# Antibody Fv substitutions against a Vibrio YciI family protein

The antibody Fv covered a mostly helical surface of its target, a YciI family protein from Vibrio. The patch took in one helix, the loop following it and part of a second helix, mixing charged and hydrophobic side chains.

Target sequence: MAWIAFLSNKQSHLMSSELLEAHIEYLRKIWPTGVLTLCGPLADDTAIMVFNVDSEQQAKLLVDGDPFSEVNYYQNVRYVEFMDANPGNNFLFEEALRIMSTSEYKSKIDMLKLSRI

Starting Fv: VH: QVQLVQSGAELKKPGASVKLSCKASGYTSDDYFISWVKQATGQGLEWIGEIDALNGKTYYNEKFKGRATLTADKSTSTAYMELRSLRSEDSAVYFCARQIMENIFEIWGTGTTVTVSS VL: DIQMTQSPSSLSASVGDRVTITCKASDHIYLLLAWYQQKPGQAPRLLISGAAVRQTGVPSRFSGSGTGKDYTLTISSLQPEDFATYYCQQIYSNHYTFGGGTKVEIK

Structure prediction before any mutation:
């Protein structure tokens, strides 16, 4: 499983060349470990970081270790678990089939059918 | 596959110097850091320092500053560690290790045994 | 400098046992911890980086976890080839430090 951190409420006035260099140095430290697989700014002044970790707590630790967090450069962080869909796992086909066979899923589908009027 | 081939065993007297080599084979010289790690007999691992094989910039464990010198030769893909003013406590196996971006010790050399005795 | 306190220093276990090795950092290292295996007469081998990310070719019985200052290597079912000494290493600071090692002996 993987975790996405959505970073928002950017405080642009806190940026400096020193802060940027510290942030880049942090990214260079964590990237080779395999815990960070994707990160970058979004066009709406937010950012994402995608972590290969087992829990929200671990994702939060990695965000908290970033020099940006020392100055609260992004004041809001939302963590969401996701599953990576790629050719190697046939875009999660077998996982989807497993989910479709659960009683929990079948109950949800039955509720949606009842909402058709 | 990248291998780190280290120089052969050394027998030295106290006060002498030793220069150890670590040659990367099966890979180009342009893209790695090399760390040196000491392991005395029956002891744990102790980091000595690291060198950027591209530009020669070095960082040392303060315990070894002034006695250890790290160098690299890009043309031969070889890193070197010189340890001066040898003491009996310098008797150890010395490993080199290749690092990704100054942190992970991805590939380790075979080690070089240094014996310092009177 | 960040000190790494590794425990136990040695342990004896049987094939099939679950083995747990711990490392405690003197300061927060934010999951920037590696685990190495070293067999007698050999160089260390990188097993796990980022506290929990297994390297290619490392069996799934090896797992890592941890938060803040406290990190664990677990071998879920010990095999004869797992007889070795294990070391943790923090890679957060530029002054890398290792734990003291854990020698795993098979009964």
């Amino acid at each position: 499983m993987a975790w996405i951190a959505f970073l928002s409420n950017k405080q642009s006035h806190l940026m400096s060349s020193e802060l940027l260099e510290a942030h880049i140095e942090y990214l260079r430290k964590i990237w080779p470990t395999g815990v960070l697989t994707l990160c970058g700014p979004l066009a709406d002044d937010t950012a994402i970081m995608v972590f290969n970790v087992d829990s929200e707590q671990q994702a939060k630790l990695l965000v908290d270790g970033d020099p940006f967090s020392e100055v609260n450069y992004y004041q809001n962080v939302r963590y969401v678990e996701f599953m990576d869909a790629n050719p190697g796992n046939n875009f999660l086909f077998e996982e989807a089939l497993r989910i479709m066979s659960t009683s929990e899923y079948k109950s949800k589908i039955d509720m949606l059918k009842l909402s058709r009027i | 596959q990248v291998q780190l081939v280290q120089s052969g065993a050394e027998l030295k007297k106290p006060g002498a110097s030793v220069k150890l080599s670590c040659k990367a084979s099966g890979y180009t010289s342009d893209d790695y850091f090399i760390s040196w790690v000491k392991q005395a007999t029956g002891q744990g691992l102790e980091w000595i320092g690291e060198i950027d094989a591209l530009n020669g910039k070095t960082y040392y464990n303060e315990k070894f500053k002034g006695r250890a010198t790290l160098t690299a030769d890009k043309s031969t893909s070889t890193a070197y560690m010189e340890l001066r003013s040898l003491r009996s406590e310098d008797s150890a196996v010395y490993f080199c290790a290749r690092q990704i971006m100054e942190n992970i010790f991805e590939i380790w050399g075979t080690g070089t045994t240094v014996t310092v005795s009177s | 400098d960040i000190q790494m306190t590794q425990s136990p220093s040695s342990l004896s276990a049987s094939v099939g046992d679950r083995v747990t090795i711990t490392c405690k950092a003197s300061d927060h290292i934010y999951l920037l911890l590696a685990w190495y295996q070293q067999k007698p007469g050999q160089a260390p081998r990188l097993l796990i980086s980022g506290a929990a990310v297994r390297q290619t070719g490392v069996p799934s019985r090896f797992s890592g976890s941890g938060t803040g200052k406290d990190y664990t290597l677990t071998i879920s079912s010990l095999q004869p080839e797992d007889f070795a000494t294990y070391y943790c290493q923090q890679i957060y600071s530029n002054h890398y430090t290792f734990g003291g090692g854990t020698k795993v002996e098979i009964k």

Nothing was measured in a lab: the structures were predicted, and each effect was judged from the computed interface. Binder residues are marked HC (heavy chain) or LC (light chain), and unmarked residues belong to the target. Numbering runs sequentially along each chain rather than following an antibody scheme. Each mutant was built on, and compared with, the working design, meaning the best one so far.

## 1. HC I104R + LC A52S

There was reason to expect that HC I104R + LC A52S made binding much stronger. In CDR-H3, HC Ile104 had rested against target Pro32 and Thr33. The arginine lay against Trp31 and Pro32 and hydrogen-bonded to the backbone of Trp31 and Leu36, plausibly because its long side chain could carry donors to exposed carbonyls. LC position 52, in CDR-L2, only grazed Asp54 before and after.

Elsewhere, target Arg28 gained salt bridges with HC Asp31 and HC Asp52 and packing from HC Phe33. HC Ile100 left Pro32, while HC Asn103 and LC Leu32 let go of Lys29. The contacts pointed toward the arginine, although neither substitution was tested alone. Both entered the working design.

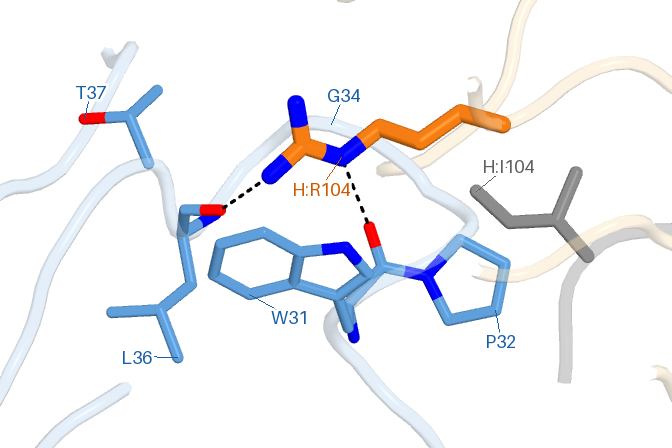
HC I104R near target Trp31, Pro32 and Leu36, with the old binder laid onto the new pose, the old side chain gray, the new one orange and target residues blue. Dashes in these pictures mark polar contacts in a single prediction; the description keeps to bonds found in a majority of the models.

## 2. LC L32I + LC Y92F

On this prediction, LC L32I + LC Y92F would have made binding much weaker. LC Leu32 in CDR-L1 had packed against target Ile30, and LC Tyr92 in CDR-L3 had formed a backbone hydrogen bond with Lys29. The mutant could not be placed reliably, so its contacts were unknown. Isoleucine branches closer to the backbone and phenylalanine lacks a hydroxyl, and either difference might have disturbed the fit. Neither was kept.

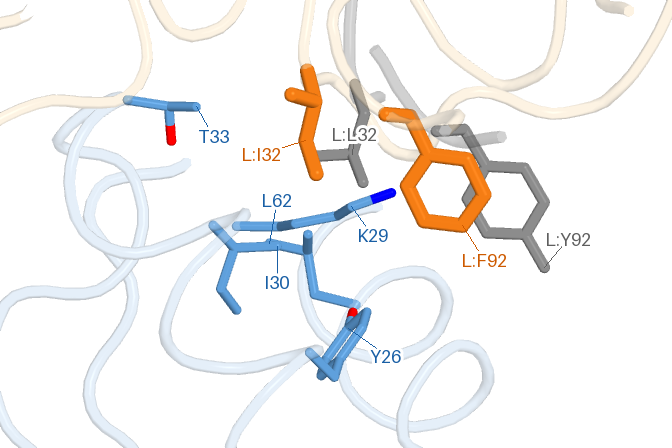
LC L32I + LC Y92F with target Tyr26, Lys29, Ile30, Thr33 and Leu62.

## 3. LC Y30R + LC Y92L

The binder received LC Y30R + LC Y92L, and the computed outcome was a steep decline in binding. LC Tyr30 in CDR-L1 had leaned on target Leu61, while LC Tyr92 held its backbone bond to Lys29. No trustworthy pose emerged. A charge beside a hydrophobic residue, or the loss of a ring supporting CDR-L3, could have been responsible. The pair was dropped.

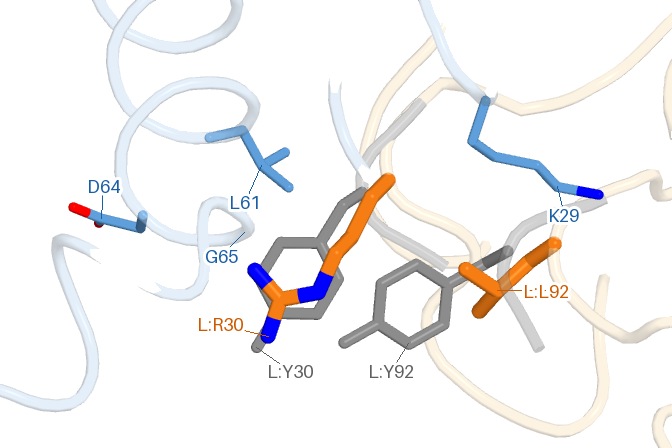
LC Y30R + LC Y92L with target Lys29, Leu61, Asp64 and Gly65.

## 4. HC R104L + LC Y30R

The HC R104L + LC Y30R mutant was predicted to be a far worse binder than the working design. Its placement was uncertain, but a leucine side chain cannot donate the hydrogen bonds that HC Arg104 had made to the target backbone. The replacement of LC Tyr30 beside Leu61 may also have contributed. The working design stood.

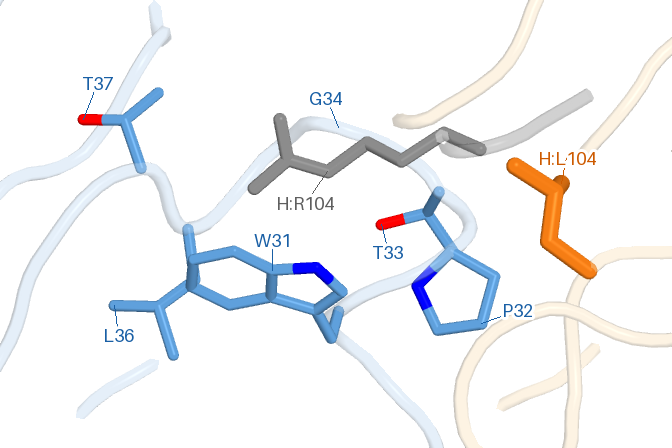
HC R104L laid onto the earlier pose, near target Trp31, Pro32 and Leu36.

## 5. LC L32Y + LC S49A

With LC L32Y + LC S49A, the Fv was modelled as binding much more loosely. LC Leu32 had contacted target Ile30, and the framework residue LC Ser49 had sat against Thr33. Tyrosine may have been too bulky for the space beside Ile30, but there was no dependable structure to check this against, and the two effects could not be separated. The mutant was set aside.

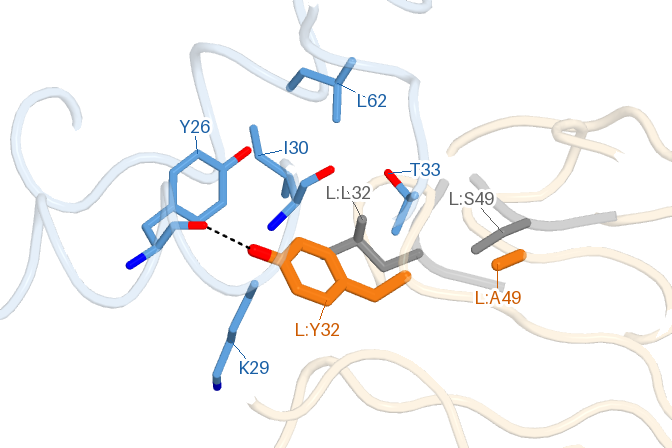
LC L32Y + LC S49A with target Tyr26, Lys29, Ile30 and Thr33.

## 6. HC F33E + HC R104F

HC F33E + HC R104F made predicted binding far worse. HC Phe33 in CDR-H1 had packed against target Arg28, whereas glutamate found no lasting partner despite its complementary charge. HC Phe104 touched Thr33 in place of Trp31 and Pro32, without arginine's hydrogen bonds.

Target Arg28 also lost both salt bridges and its contact with HC Leu54. HC Asn103 met Pro32, and both it and LC Leu32 returned to Lys29. This partial return to the starting arrangement suggested that the grip on Arg28 depended on the replaced residues. Both substitutions were discarded.

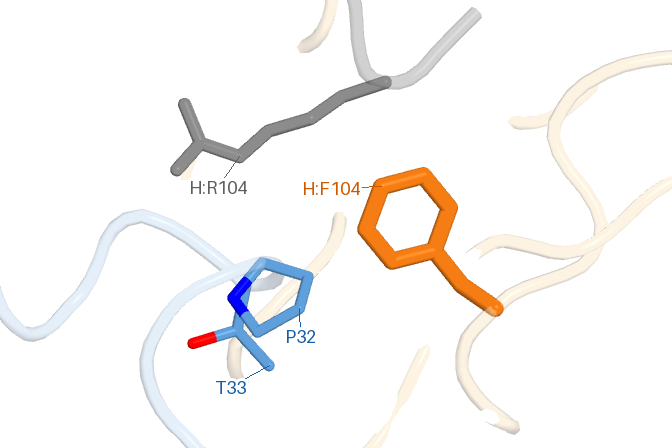
HC R104F beside target Pro32 and Thr33, with the old binder laid onto the new pose.

## 7. HC D31Y + HC Y59R

HC D31Y + HC Y59R was expected to weaken binding greatly. The first substitution removed the CDR-H1 carboxylate that had paired with target Arg28. The second put a positive charge in CDR-H2, where HC Tyr59 had only brushed Glu25. The complex was too uncertain to show any new pairing, and the missing salt bridge was one plausible cause. Neither was retained.

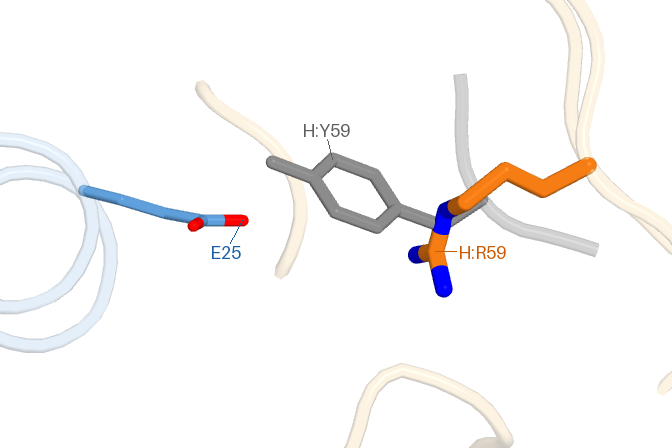
HC Y59R beside target Glu25.

## 8. HC Q99M + LC S49A

According to the prediction, HC Q99M + LC S49A made binding stronger. HC Gln99 in CDR-H3 had lacked a stable target contact, but methionine packed against Pro32, whose nonpolar ring probably suited a flexible hydrophobic neighbor. LC Ala49 sat against Thr33 as serine had, and LC Ile91 gained a backbone hydrogen bond to Lys29.

The gain belonged to the pair, and both were carried forward. That alanine was tolerated here made LC L32Y the likelier problem in mutant 5.

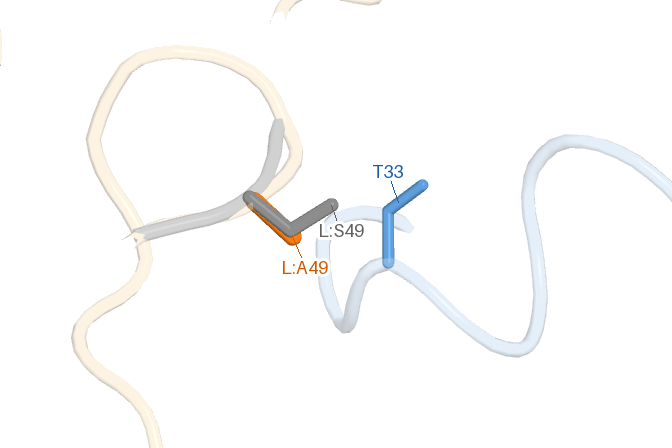
LC S49A beside target Thr33.

## 9. LC Y30V + LC Y96D

LC Y30V + LC Y96D was introduced, and the computed outcome was essentially no change in binding. LC Tyr30 had by then been touching target Leu61, Asp64 and Gly65, while valine touched Leu61 and Leu62. In CDR-L3, LC Tyr96 had skimmed Lys29, and aspartate made no persistent contact. The bond from LC Ile91 to Lys29 disappeared. Neither tyrosine seemed essential, although opposing effects could have cancelled. The working design was unchanged.

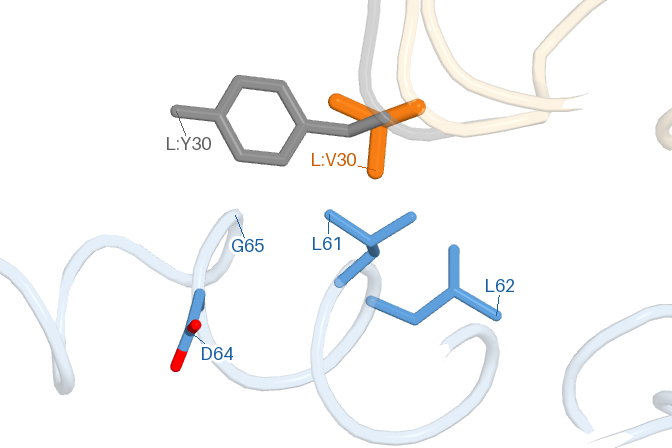
LC Y30V with target Leu61, Leu62, Asp64 and Gly65.

## 10. HC R104L + LC Y30R

Made on the updated working design, HC R104L + LC Y30R again gave a far worse predicted binder. HC Arg104 had been packing against target Trp31, Pro32 and Gly34 as well as bonding to the backbone, and LC Tyr30 had covered Leu61, Asp64 and Gly65. With no credible pose, the substitutions from mutant 8 appeared unable to compensate. The pair was rejected.

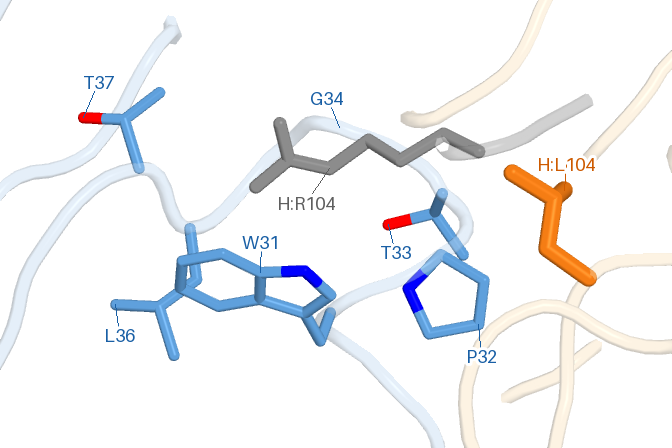
HC R104L laid onto the earlier pose, near target Trp31, Pro32, Gly34 and Leu36.

## 11. LC G50E + LC Y96N

Carrying LC G50E + LC Y96N, the Fv was predicted to bind much more loosely. LC Gly50 in CDR-L2 had scarcely reached target Thr33 and Val35. Glutamate packed against both and hydrogen-bonded to Thr33, while LC Asn96 lost tyrosine's faint contact with Lys29.

HC Tyr32 gained contact with Arg28 and Pro32, and LC Thr67 with Leu61. However, Arg28 lost its salt bridge to HC Asp31 and its packing with HC Met101, and HC Tyr59 left Glu25. Added bulk may have shifted the Fv, trading valuable contacts for weaker ones. Neither substitution was kept.

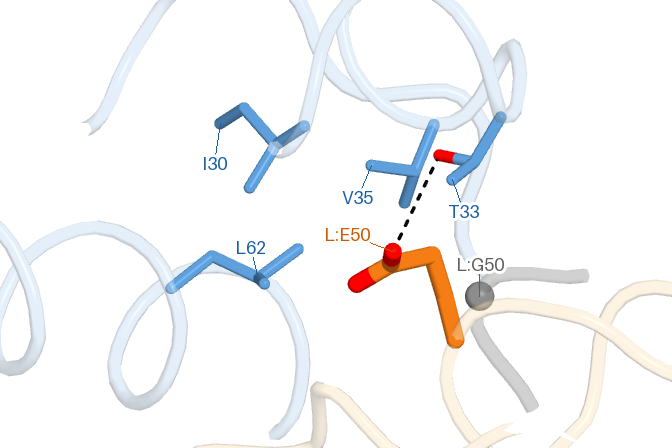
LC G50E with target Ile30, Thr33, Val35 and Leu62.

## 12. LC Y30N

LC Y30N made the Fv bind better in the model. Asparagine kept the contact with target Leu61 and gave up tyrosine's contacts with Asp64 and Gly65, while LC Ser93 gained a backbone hydrogen bond to Lys29. As the sole substitution, it could be credited with the gain. A smaller residue may have let CDR-L3 settle against the target, although valine had brought no net benefit when paired with LC Y96D. LC Y30N joined the working design.

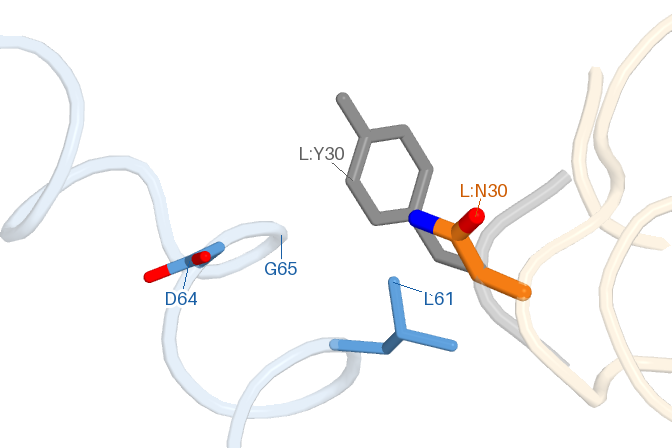
LC Y30N with target Leu61, Asp64 and Gly65.

## 13. HC D52G + HC R104Y

There were grounds to expect much weaker binding from HC D52G + HC R104Y. Glycine removed the CDR-H2 carboxylate that had paired with target Arg28, and tyrosine's single hydroxyl was unlikely to reproduce arginine's bonds to both Trp31 and Leu36. The mutant had no well-defined pose, and either loss might have sufficed. It was not taken forward.

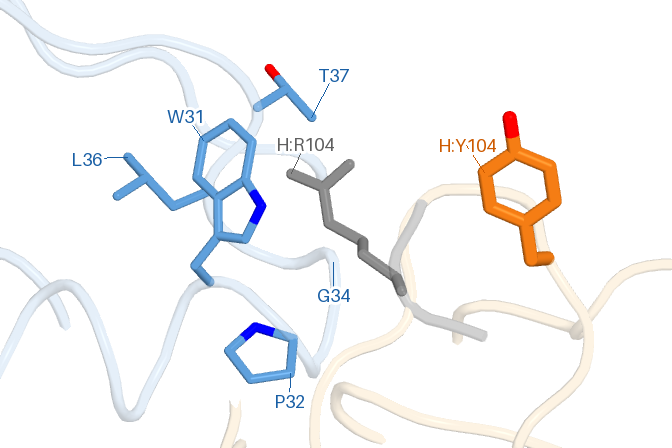
HC R104Y laid onto the earlier pose, near target Trp31, Pro32 and Leu36.

## 14. LC L31F + LC G50L

As modelled, LC L31F + LC G50L would have weakened binding sharply. LC Leu31 in CDR-L1 had nestled against target Gln58 and Leu62, and LC Gly50 had lain just within reach of Thr33 and Val35. Both replacements were larger, so crowding was possible, but no reliable complex was available to confirm it. Both were dropped.

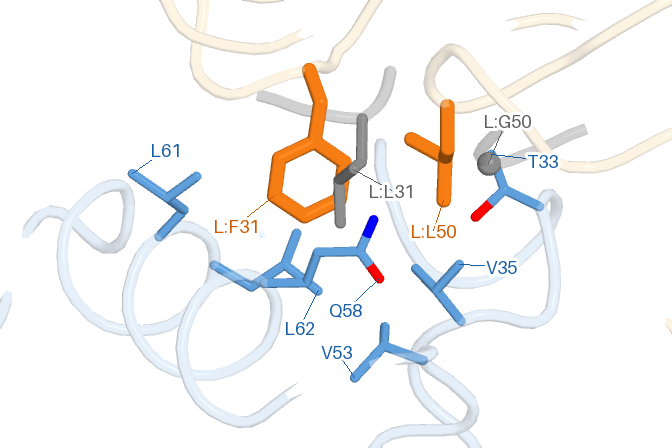
LC L31F + LC G50L with target Thr33, Val35, Gln58 and Leu62.

## The resulting design

Mutant 12 was the best overall, with far better predicted binding than the start. It carried HC Q99M + HC I104R + LC Y30N + LC S49A + LC A52S.

Final Fv: VH: QVQLVQSGAELKKPGASVKLSCKASGYTSDDYFISWVKQATGQGLEWIGEIDALNGKTYYNEKFKGRATLTADKSTSTAYMELRSLRSEDSAVYFCARMIMENRFEIWGTGTTVTVSS VL: DIQMTQSPSSLSASVGDRVTITCKASDHINLLLAWYQQKPGQAPRLLIAGASVRQTGVPSRFSGSGTGKDYTLTISSLQPEDFATYYCQQIYSNHYTFGGGTKVEIK

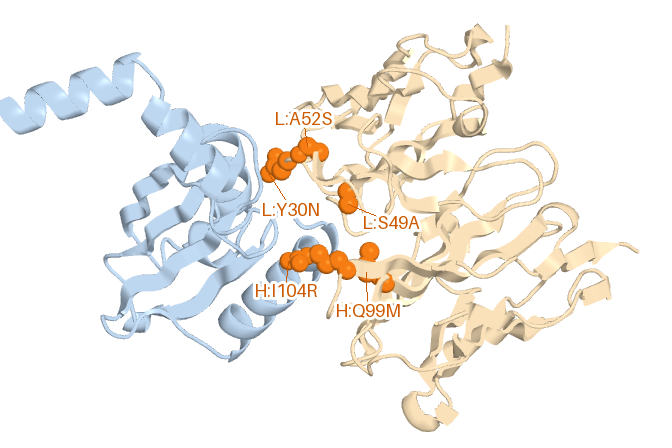
The whole final complex, with the target pale blue, the binder pale orange and side chains that differ from the start as orange spheres.

## What the target wanted from a binder

The predictions favored arginine at HC 104, bonding to the backbone of target Trp31 and Leu36, with methionines at HC 99 and HC 101 against Pro32. They also favored surrounding target Arg28 with the acidic HC Asp31 and HC Asp52 and the hydrophobic HC Phe33 and HC Leu54, while HC Tyr59 hydrogen-bonded to Glu25.

On the light chain, LC 91 to 93 held target Lys29 through backbone hydrogen bonds, and leucines at LC 31 and LC 32 covered Leu62 and Ile30. Asparagine was preferred to tyrosine at LC 30, and small residues suited LC 49 and LC 50 beside Thr33.

The warnings all came from paired substitutions, so individual blame remained uncertain. The predictions argued against hydrophobic or aromatic residues at HC 104, removing the partners of target Arg28, arginine at LC 30, replacing LC Tyr92, and adding bulk at LC 31, LC 32 or LC 50.